Target: TonB C-terminal domain-containing protein, from Gammaproteobacteria: MYLRRAILLVASMSVMSFAFAQKVPRSVAPEDLEKYWVLMKASVAGNAPLGGKNMDQSGCAAVSFIVEGNGRASNITVEKVEPPGGLGELARSIAENIEFEPTISNAGRDRVFSSLIFPFNLPADADARQAIMEKCVIPARRWNPKSQQKQ
Starting binder: MSRKKRYRLVLRVIDGNGEVKEFEEEREEDEDAEYLLGEFEIPKDGRKLTLEVEMDLLAENKEFSFSLPYGKDGDYLTFKFTLEDLEEEE

The two are predicted to dock like this:
């Protein structure tokens, strides 16, 4: 009788430990993403001709996401877009179609939460480019499942 | 009489060192949702980047560019597209 109850308790603990290991992605600053995942393929505007405004403007968009173990992005959020308009949805489409490969130091294919800035139509003048890019800089953030559940 | 518009598509790929590789192609108007597909071997890295771009995006914006974060220390690989209308010579 006692042996049967002890076996059941051990099995329950094992299941709980396994579930926790897969839920939390590693939070990585944007400049450190390349230490874990390298971009190998991109597709621009699979659905990008969305009729968005300001598609010909110099601008940028910042997108946050999780790189999953298969090298695809999930939980994609447009964090900033400059100027307001269709460039944000274009950046989301790019992120949806990125294929990453893990680095040698990430052979375990860790899930990573991070962000990228996608520049568009940047001018040739270096100061003008920098001024635009700075509008899309976002602070590094830790993954928070509660913030991902907000509207 | 058929009046087909022709255009020249010019793609410039600019890496983090400022090195420019230029590609050029002549095409006829009226192509639906076709992709420009390319493989680009990144200098100093030896890896290849595959890129697909919808032609509708280029047709709506005669000049368009975007950059992908690629390489060390936040380097960018920039793709600049120029679509030039050609006069019909028939």
């Amino acid at each position: 009788m006692y042996l049967r109850r002890a076996i059941l308790l051990v099995a329950s603990m094992s299941v709980m430990s396994f579930a926790f290991a897969q839920k939390v992605p590693r939070s990585v600053a944007p400049e450190d993403l390349e230490k874990y995942w390298v971009l190998m393929k991109a597709s621009v505007a699979g659905n990008a001709p969305l009729g968005g405004k300001n598609m010909d403007q110099s601008g940028c968009a910042a997108v946050s996401f999780i790189v999953e173990g298969n090298g695809r992005a999930s939980n994609i959020t447009v964090e900033k877009v400059e100027p307001p308009g269709g460039l944000g949805e274009l950046a989301r489409s790019i992120a949806e179609n990125i294929e990453f490969e893990p680095t040698i130091s990430n052979a375990g294919r860790d899930r990573v939460f991070s962000s990228l800035i996608f520049p568009f139509n940047l001018p040739a003048d270096a100061d003008a480019r920098q001024a635009i890019m700075e509008k899309c800089v976002i602070p590094a953030r830790r993954w928070n499942p509660k913030s991902q559940q907000k509207q | 009489m058929s009046r087909k518009k022709r255009y020249r598509l010019v793609l410039r790929v600019i890496d983090g060192n400022g090195e420019v590789k230029e590609f050029e192609e002549e095409r006829e108007e009226d192509e639906d949702a076709e992709y420009l597909l390319g493989e680009f071997e990144i200098p100093k890295d030896g890896r290849k980047l595959t890129l697909e771009v919808e032609m509708d995006l280029l047709a709506e914006n005669k000049e368009f560019s975007f950059s992908l974060p690629y390489g060390k220390d936040g380097d960018y690989l920039t793709f600049k597209f120029t679509l030039e209308d050609l006069e019909e010579e028939e």

Everything below is computed rather than measured: structures and outcomes alike are a model's predictions of binding, judged from how it rates the interface.

## Candidate 1

**Problem.** The starting binder is the current lead. Three substitutions are made together: Glu52 to Pro in strand 4, and Phe64 to Tyr and Ser65 to Thr in strand 5. Does the candidate gain or lose?

**Solution.** The predicted effect is strongly negative, and the starting binder remains the current lead. In it, Glu52 forms a salt bridge with the target's Lys41, hydrogen-bonds to target Ser43, and pairs backbone to backbone with target Ala42 and Val44. Phe64 packs against target Leu90, Phe120 and Asn121, while Ser65 hydrogen-bonds with Asn121 through both backbone and side chain. For the candidate, the model finds no placement it trusts, so there are no new contacts to compare. Proline is a plausible culprit, since it lacks the backbone N–H that strand pairing uses, but the three changes are not separated.

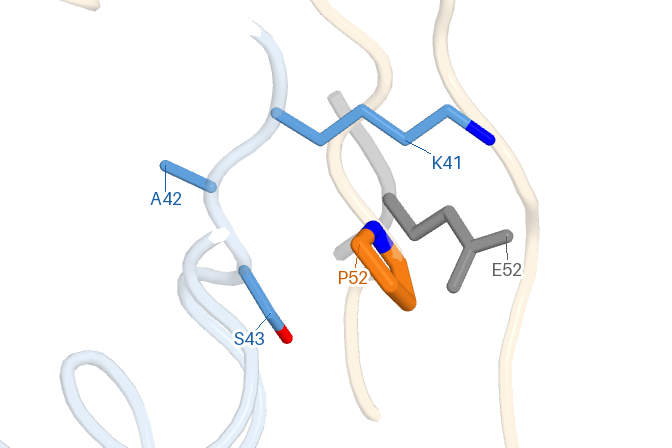
Close-up of Glu52 to Pro, with the old side chain in gray, the new one in orange and target residues Lys41, Ala42 and Ser43 in blue. These views use one predicted model apiece and draw its polar contacts as dashes; the text goes by what most predictions agree on, which may be fewer bonds.

## Candidate 2

**Problem.** Lys44 to Leu in strand 3 and Asp56 to Leu in strand 4 are added to the starting binder. What happens when two charged side chains become greasy ones?

**Solution.** This candidate scores above the starting binder and becomes the current lead, so both leucines are carried forward. Neither original side chain has a steady contact with the target, and Leu44 does not gain one. Leu56 does: it packs on target Pro49, and its backbone hydrogen-bonds to target Asn47. Nearby, Glu54 adds backbone pairing with target Gly46 but no longer packs on Ala45. A leucine beside a proline is a sensible greasy match, which may explain part of the gain, though the share due to Leu44 is unknown.

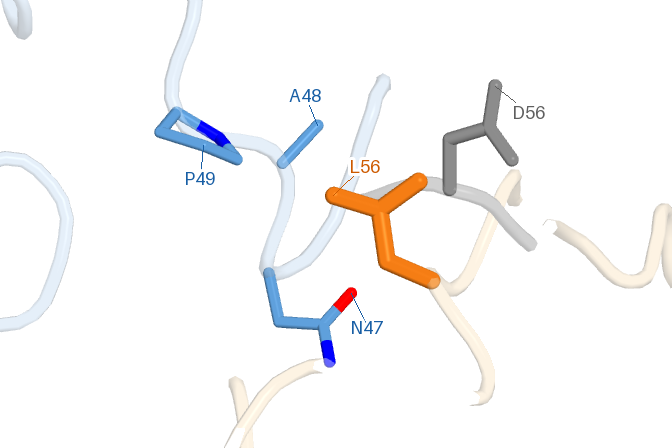
Close-up of Asp56 to Leu, with target residues Asn47, Ala48 and Pro49.

## Candidate 3

**Problem.** Three strand 4 substitutions are made in the current lead: Lys48 to Asn, Glu54 to Ala and Leu56 to Lys. Is the trio predicted to help?

**Solution.** It is predicted to bind worse, and the current lead stays. Residue 48 grazes target Met40 before and after. Glu54 pairs through its backbone with target Val44 and Gly46; Ala54 loses both pairings and rests on Ala45 instead. Lys56 gives up Leu56's contacts with Asn47 and Pro49 and packs on target Leu50. Binder residues 52, 55 and 61 also lose contacts with the target, outweighing a new touch between Phe64 and target Asn121. The broken strand pairing probably matters, but the contacts cannot say which substitution costs most.

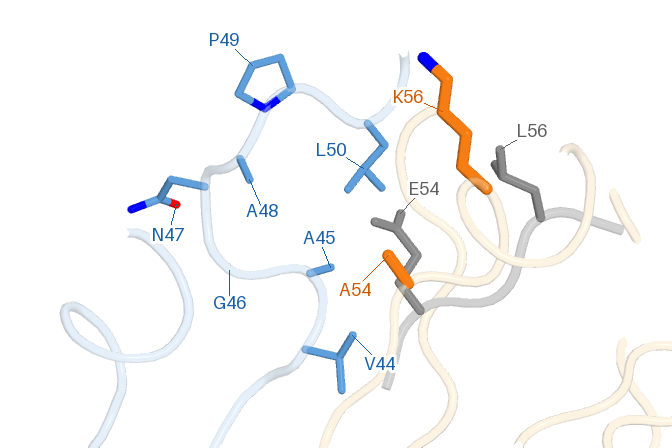
Close-up of Glu54 to Ala and Leu56 to Lys, with target residues Val44 through Leu50.

## Candidate 4

**Problem.** Glu52 to Arg reverses a charge in strand 4, and Gly71 to Val adds bulk in a loop. How does the pair compare with the current lead?

**Solution.** The two score about level, so the current lead is kept. Arg52 loses the salt bridge with the target's Lys41 and the hydrogen bond to Ser43, yet it still packs on Ser43 and keeps its backbone pairing with target Ala42 and Val44. Residue 71 goes from grazing target Glu34 to no steady contact. The likely inference is that strand pairing at position 52 counts for more than the salt bridge, unless Val71 hides a cost.

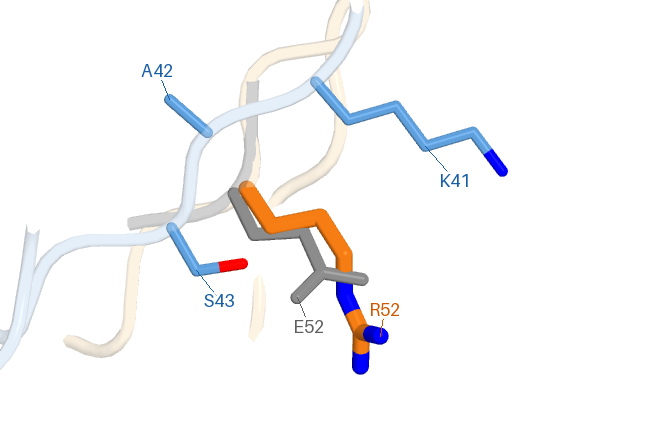
Close-up of Glu52 to Arg, with target residues Lys41, Ala42 and Ser43.

## Candidate 5

**Problem.** Two large aromatic residues enter strand 4 of the current lead: Thr50 to Tyr and Glu52 to Trp. Does the added surface pay?

**Solution.** No: the candidate scores below the current lead, which stands. Tyr50 keeps Thr50's contacts, pairing with target Met40 and Ala42 and packing on Lys41. Trp52 keeps its backbone pairing and its packing on Ser43, but loses the salt bridge and side-chain hydrogen bond. Arg52 lost those too without a drop, so they are a poor explanation by themselves. Contacts from Val53, Met55 and Leu56 to the target also disappear, which suggests that the bulky pair disturbs its neighbors.

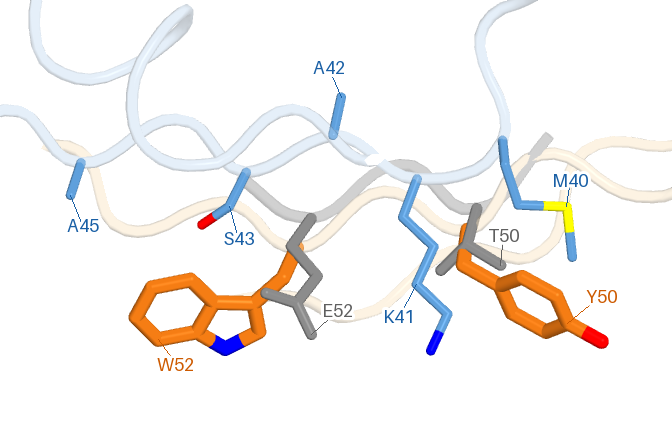
Close-up of Thr50 to Tyr and Glu52 to Trp, with target residues Met40, Lys41, Ala42, Ser43 and Ala45.

## Candidate 6

**Problem.** Leu49 to Ile is a subtle reshaping; Leu56 to Ser swaps a greasy side chain for a small polar one. Both sit in strand 4. What is the combined effect on the current lead?

**Solution.** The predicted effect is negative, and neither substitution is kept. Leu49 packs on target Leu39, Met40 and Lys41, whereas Ile49 reaches only Leu39. Ser56 still hydrogen-bonds to target Asn47 but no longer packs on Pro49. Contacts from Val53, Met55 and Asn61 are lost as well. Reduced greasy packing fits the result, without showing which position is responsible.

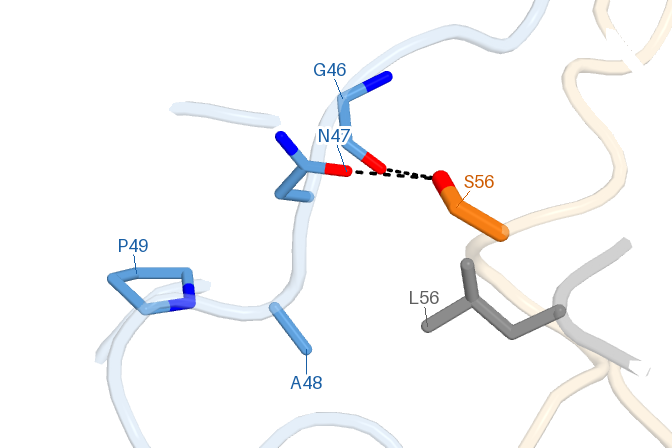
Close-up of Leu56 to Ser, with target residues Gly46, Asn47, Ala48 and Pro49.

## Candidate 7

**Problem.** Glu52 to Leu removes a charge from strand 4, while Phe66 to Ser removes an aromatic ring from strand 5. Where does this candidate land against the current lead?

**Solution.** It scores far below, and the current lead is unchanged. Leu52 keeps backbone pairing with target Ala42 but loses it with Val44, along with every side-chain contact Glu52 had. Phe66 packs on target Val44 and Phe120; Ser66 reaches only Phe120. Phe64 and Val53 also lose their hold on Val44. Serine is too small and polar to replace a phenylalanine against greasy residues, a likely contributor, although the two substitutions are not tested apart.

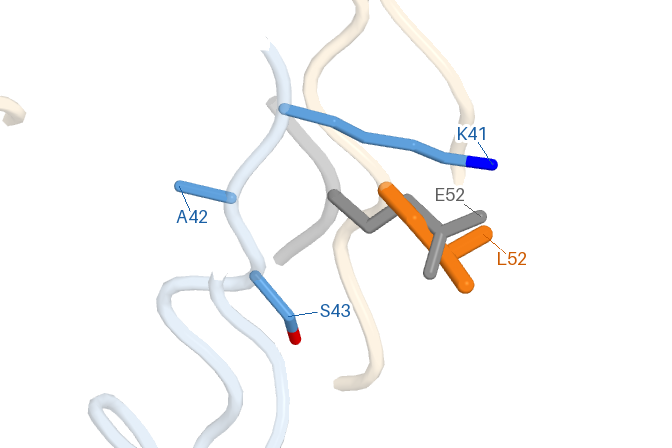
Close-up of Glu52 to Leu, with target residues Lys41, Ala42 and Ser43.

## Candidate 8

**Problem.** Glu52 to Gln keeps the side chain's length but drops its charge. Ser65 to Trp puts a large aromatic in strand 5. Is the current lead overtaken?

**Solution.** It is not; the candidate is predicted to bind worse. Gln52 retains everything Glu52 did except the salt bridge with the target's Lys41. Trp65 keeps the backbone hydrogen bonds with target Asn121 and packs on Asn121 and Leu122, but cannot reproduce serine's side-chain bond to the Asn121 backbone. That missing bond is a reasonable suspect, with Gln52's share unresolved.

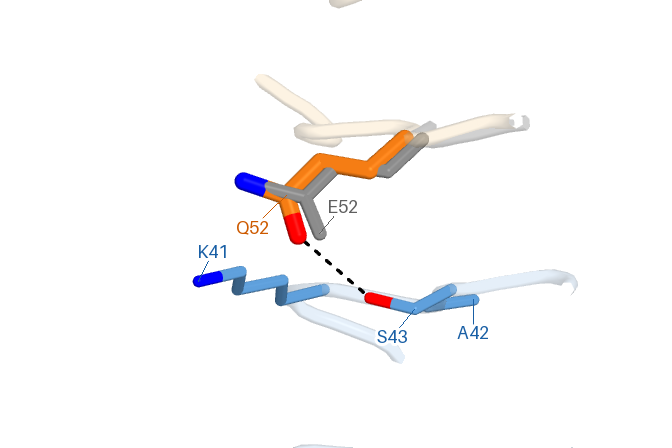
Close-up of Glu52 to Gln, with target residues Lys41, Ala42 and Ser43.

## Candidate 9

**Problem.** The current lead takes three substitutions: Leu56 to Phe in strand 4, and Ala59 to Glu and Tyr76 to Lys in loops. Up, down or neither?

**Solution.** Neither: it scores much the same, and the current lead is retained. Phe56 keeps the backbone hydrogen bond to target Asn47 but packs on Ala48 rather than Pro49. Glu59 now packs on Ala48 too, and Met55 gains Gly46. Against that, Tyr76 had packed on target Pro119 and Met133, while Lys76 only grazes Met133. Gains and losses may cancel, but individual effects stay hidden.

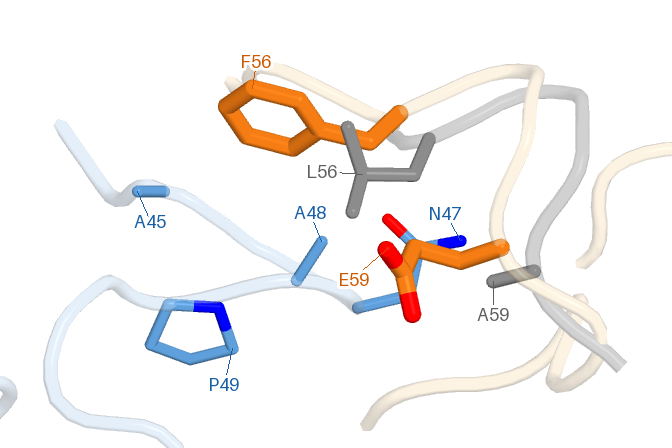
Close-up of Leu56 to Phe and Ala59 to Glu, with target residues Ala45, Asn47, Ala48 and Pro49.

## Candidate 10

**Problem.** Glu54 to Asp, in strand 4, is tested alone. The charge stays and the side chain shortens. Does so small a change register?

**Solution.** It does, with a score below the current lead, which remains in place. Asp54 loses the backbone pairing with target Val44 and Gly46 and packs on Ala45. Leu56 lets go of Asn47 and Pro49, and Met55 of Asn47; Phe64 gains only Asn121. Since the charge is the same, the shorter side chain is the likely source of the disturbance.

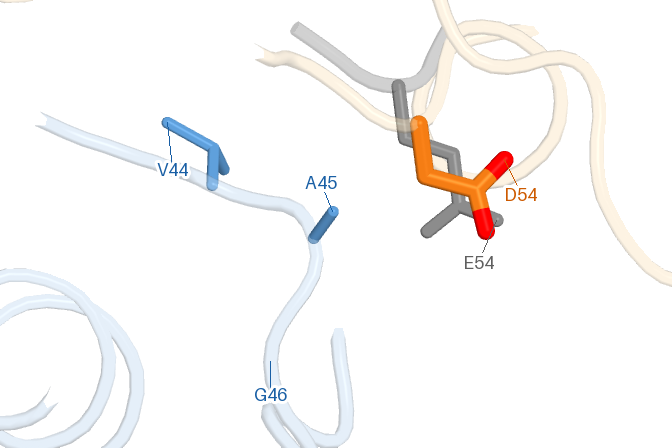
Close-up of Glu54 to Asp, with target residues Val44, Ala45 and Gly46.

## Candidate 11

**Problem.** Thr50 to Val in strand 4, Ser67 to Val in strand 5 and Gly71 to Thr in a loop are made together. Two hydroxyls go and one arrives. What does the model make of it?

**Solution.** This candidate is predicted to bind far worse, so the current lead holds. Yet the contacts look the same. Val50 still pairs with target Met40 and Ala42 and packs on Lys41; Val67 still pairs with and packs on Pro119; residue 71 still only brushes Glu34. The contacts do not explain the drop, and no single substitution can be blamed.

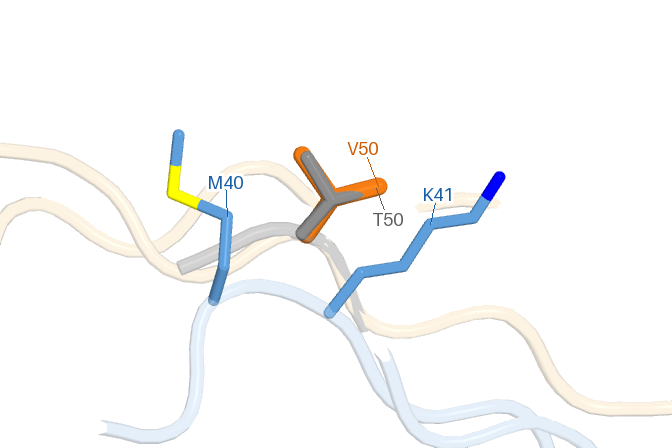
Close-up of Thr50 to Val, with target residues Met40 and Lys41.

## Candidate 12

**Problem.** Asn61 to Gln lengthens a loop side chain, and Phe64 to Tyr adds a hydroxyl to a strand 5 ring. Can the current lead absorb both?

**Solution.** Not without cost: the candidate scores below it and is set aside. Gln61 trades a backbone hydrogen bond to target Asn47 for packing on target Asp56. Tyr64 still packs on target Val44, Gly46, Leu90 and Phe120, swapping Asn47 for Met55. A polar hydroxyl among mostly greasy neighbors could be unfavorable, but the lost loop bond is an equally fair suspect.

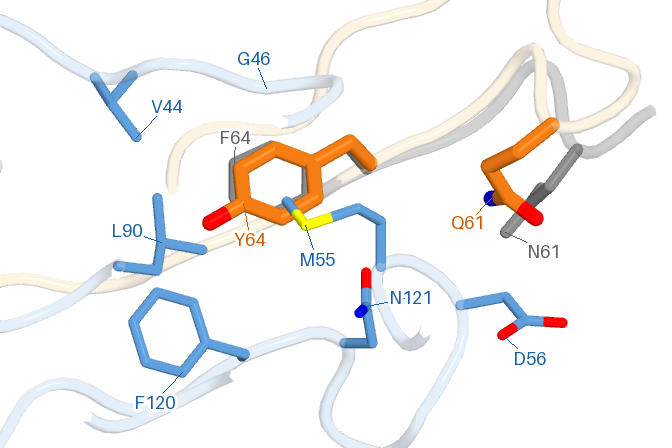
Close-up of Asn61 to Gln and Phe64 to Tyr, with target residues Val44, Gly46, Met55, Asp56, Leu90, Phe120 and Asn121.

## Candidate 13

**Problem.** Phe64 to Leu is the only substitution. The side chain stays greasy but loses its ring. Is that enough for strand 5?

**Solution.** The predicted effect is negative and large, leaving the current lead as it was. Phe64 packs on target Val44, Gly46, Asn47, Leu90 and Phe120; Leu64 keeps only Val44. Leu56 also loses Pro49. With nothing else changed, the loss belongs to this substitution, and the likely reason is that leucine is too small to span the surface the ring covers.

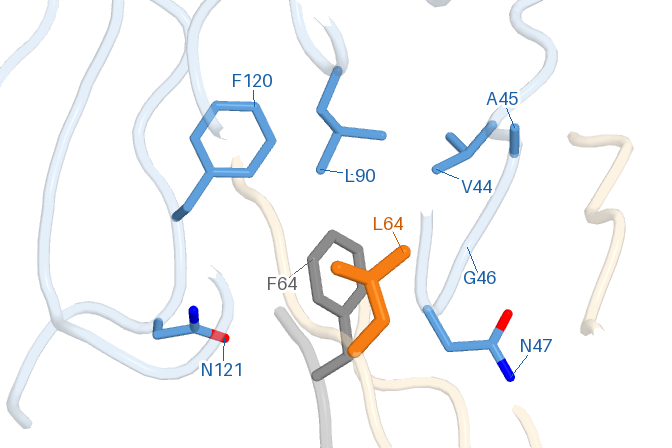
Close-up of Phe64 to Leu, with target residues Val44, Ala45, Gly46, Asn47, Leu90, Phe120 and Asn121.

## Candidate 14

**Problem.** Tyr70 to Phe, in a loop, removes one hydroxyl from the current lead and does nothing else. Does it matter?

**Solution.** Yes: the candidate scores above the current lead and replaces it, so Phe70 is carried forward. Tyr70 has no steady contact with the target, while Phe70 packs on target Leu39, Phe100 and Leu116. Those three are all greasy, so a ring without a polar group probably suits them better.

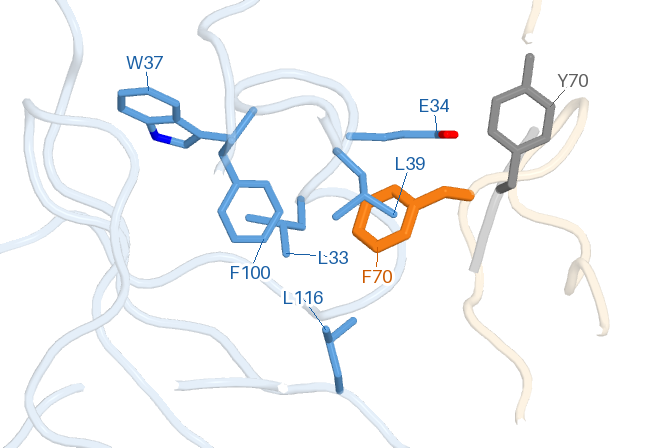
Close-up of Tyr70 to Phe, with target residues Leu33, Glu34, Trp37, Leu39, Phe100 and Leu116.

## Candidate 15

**Problem.** The current lead, now with Phe70, receives Met55 to Phe in strand 4, Ser65 to His in strand 5 and Gly74 to Lys in a loop. Better or worse?

**Solution.** Much worse, by prediction, and the current lead stays. Phe55 merely grazes target Asn47, which Met55 packs on. His65 keeps one backbone pairing with target Asn121 and packs on it, but loses the other hydrogen bonds Ser65 makes there. Lys74 does reach the oppositely charged Glu31 of the target, evidently without rescuing the whole. Phe70 also loses Phe100. The lost bonds at Asn121 may weigh heavily, though the trio is not separated.

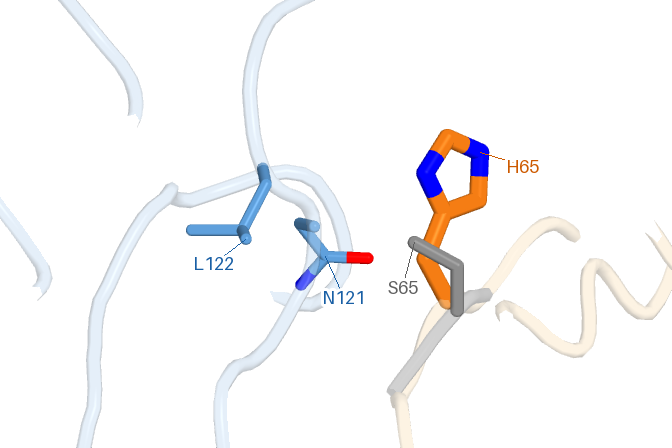
Close-up of Ser65 to His, with target residues Asn121 and Leu122.

## Candidate 16

**Problem.** Three strand 4 substitutions go into the current lead: Leu49 to Arg, Glu52 to Arg and Leu56 to Ala. Two add positive charge and one trims a side chain. What follows?

**Solution.** The candidate is predicted to bind better and becomes the current lead with all three substitutions. The binder also shifts on the target. Arg49 only grazes Met40 and Lys41, and Arg52 keeps just its backbone pairing with Ala42 and Val44. Ala56 now pairs through its backbone with target Gly46 and Ala48. Elsewhere, Tyr35 hydrogen-bonds to the Ala48 backbone and packs on Leu50, and Leu44 packs on Lys41, while Arg47 and Thr50 lose contacts. The new pairing and packing plausibly outweigh the losses, but no one substitution earns the credit.

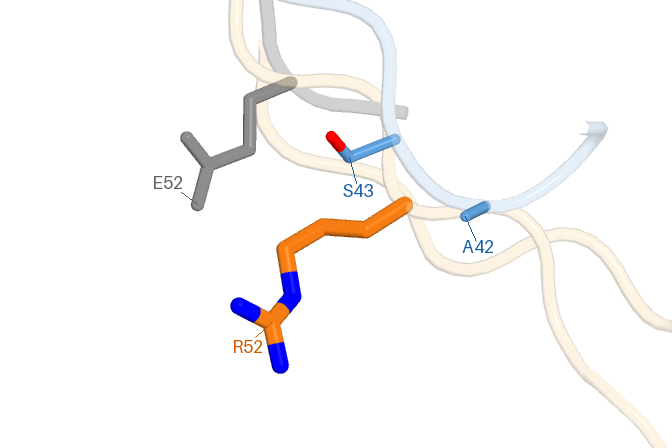
Close-up of Glu52 to Arg, with the old binder laid onto the new pose and target residues Ala42 and Ser43.

## The overall best

The last candidate is the overall best, and is predicted to bind far better than the starting binder. It carries Leu44, Arg49, Arg52, Ala56 and Phe70.

Final binder: MSRKKRYRLVLRVIDGNGEVKEFEEEREEDEDAEYLLGEFEIPLDGRKRTLRVEMALLAENKEFSFSLPFGKDGDYLTFKFTLEDLEEEE

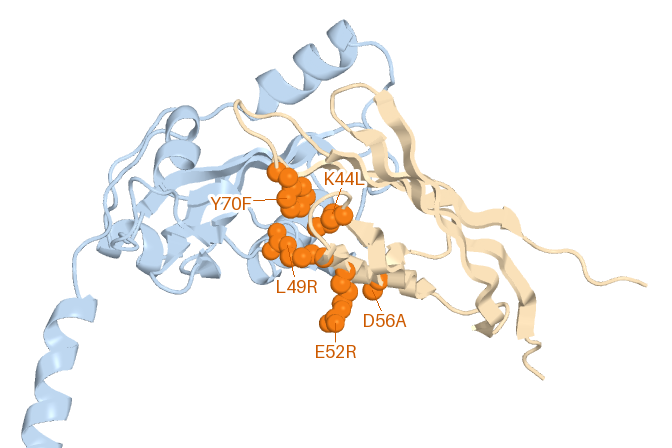
The whole final complex, with the target in pale blue, the binder in pale orange and the side chains that differ from the start as orange spheres.

## What this target wants from a binder

The predictions favor a binder that pairs its strands with two stretches of the target. Strand 4 runs along Ala42 to Ala48, and strand 5 meets Pro119 and Asn121.

In strand 5, position 64 wants a full, greasy aromatic ring: leucine alone is heavily penalized, and tyrosine appears only in losing combinations. Phe66 likely serves a similar role beside target Val44 and Phe120. Position 65 seems to want a small serine that can bond to Asn121, since threonine, tryptophan and histidine all appear in losing combinations. In the loop that follows, phenylalanine at position 70 is clearly favored over tyrosine.

In strand 4, Glu54 is worth keeping, as even aspartate costs. Position 52 tolerates arginine, so its salt bridge with Lys41 looks dispensable; proline, leucine, tryptophan and glutamine all appear in losing combinations. Position 56 accepts leucine, phenylalanine or alanine in candidates that hold level or gain, while lysine and serine appear in ones that lose.

The patterns to avoid are small or polar replacements for the strand 5 aromatics, and changes that break strand pairing. Contacts alone are not a full guide: the valines at 50 and 67 came with a large predicted loss while every listed contact stayed in place.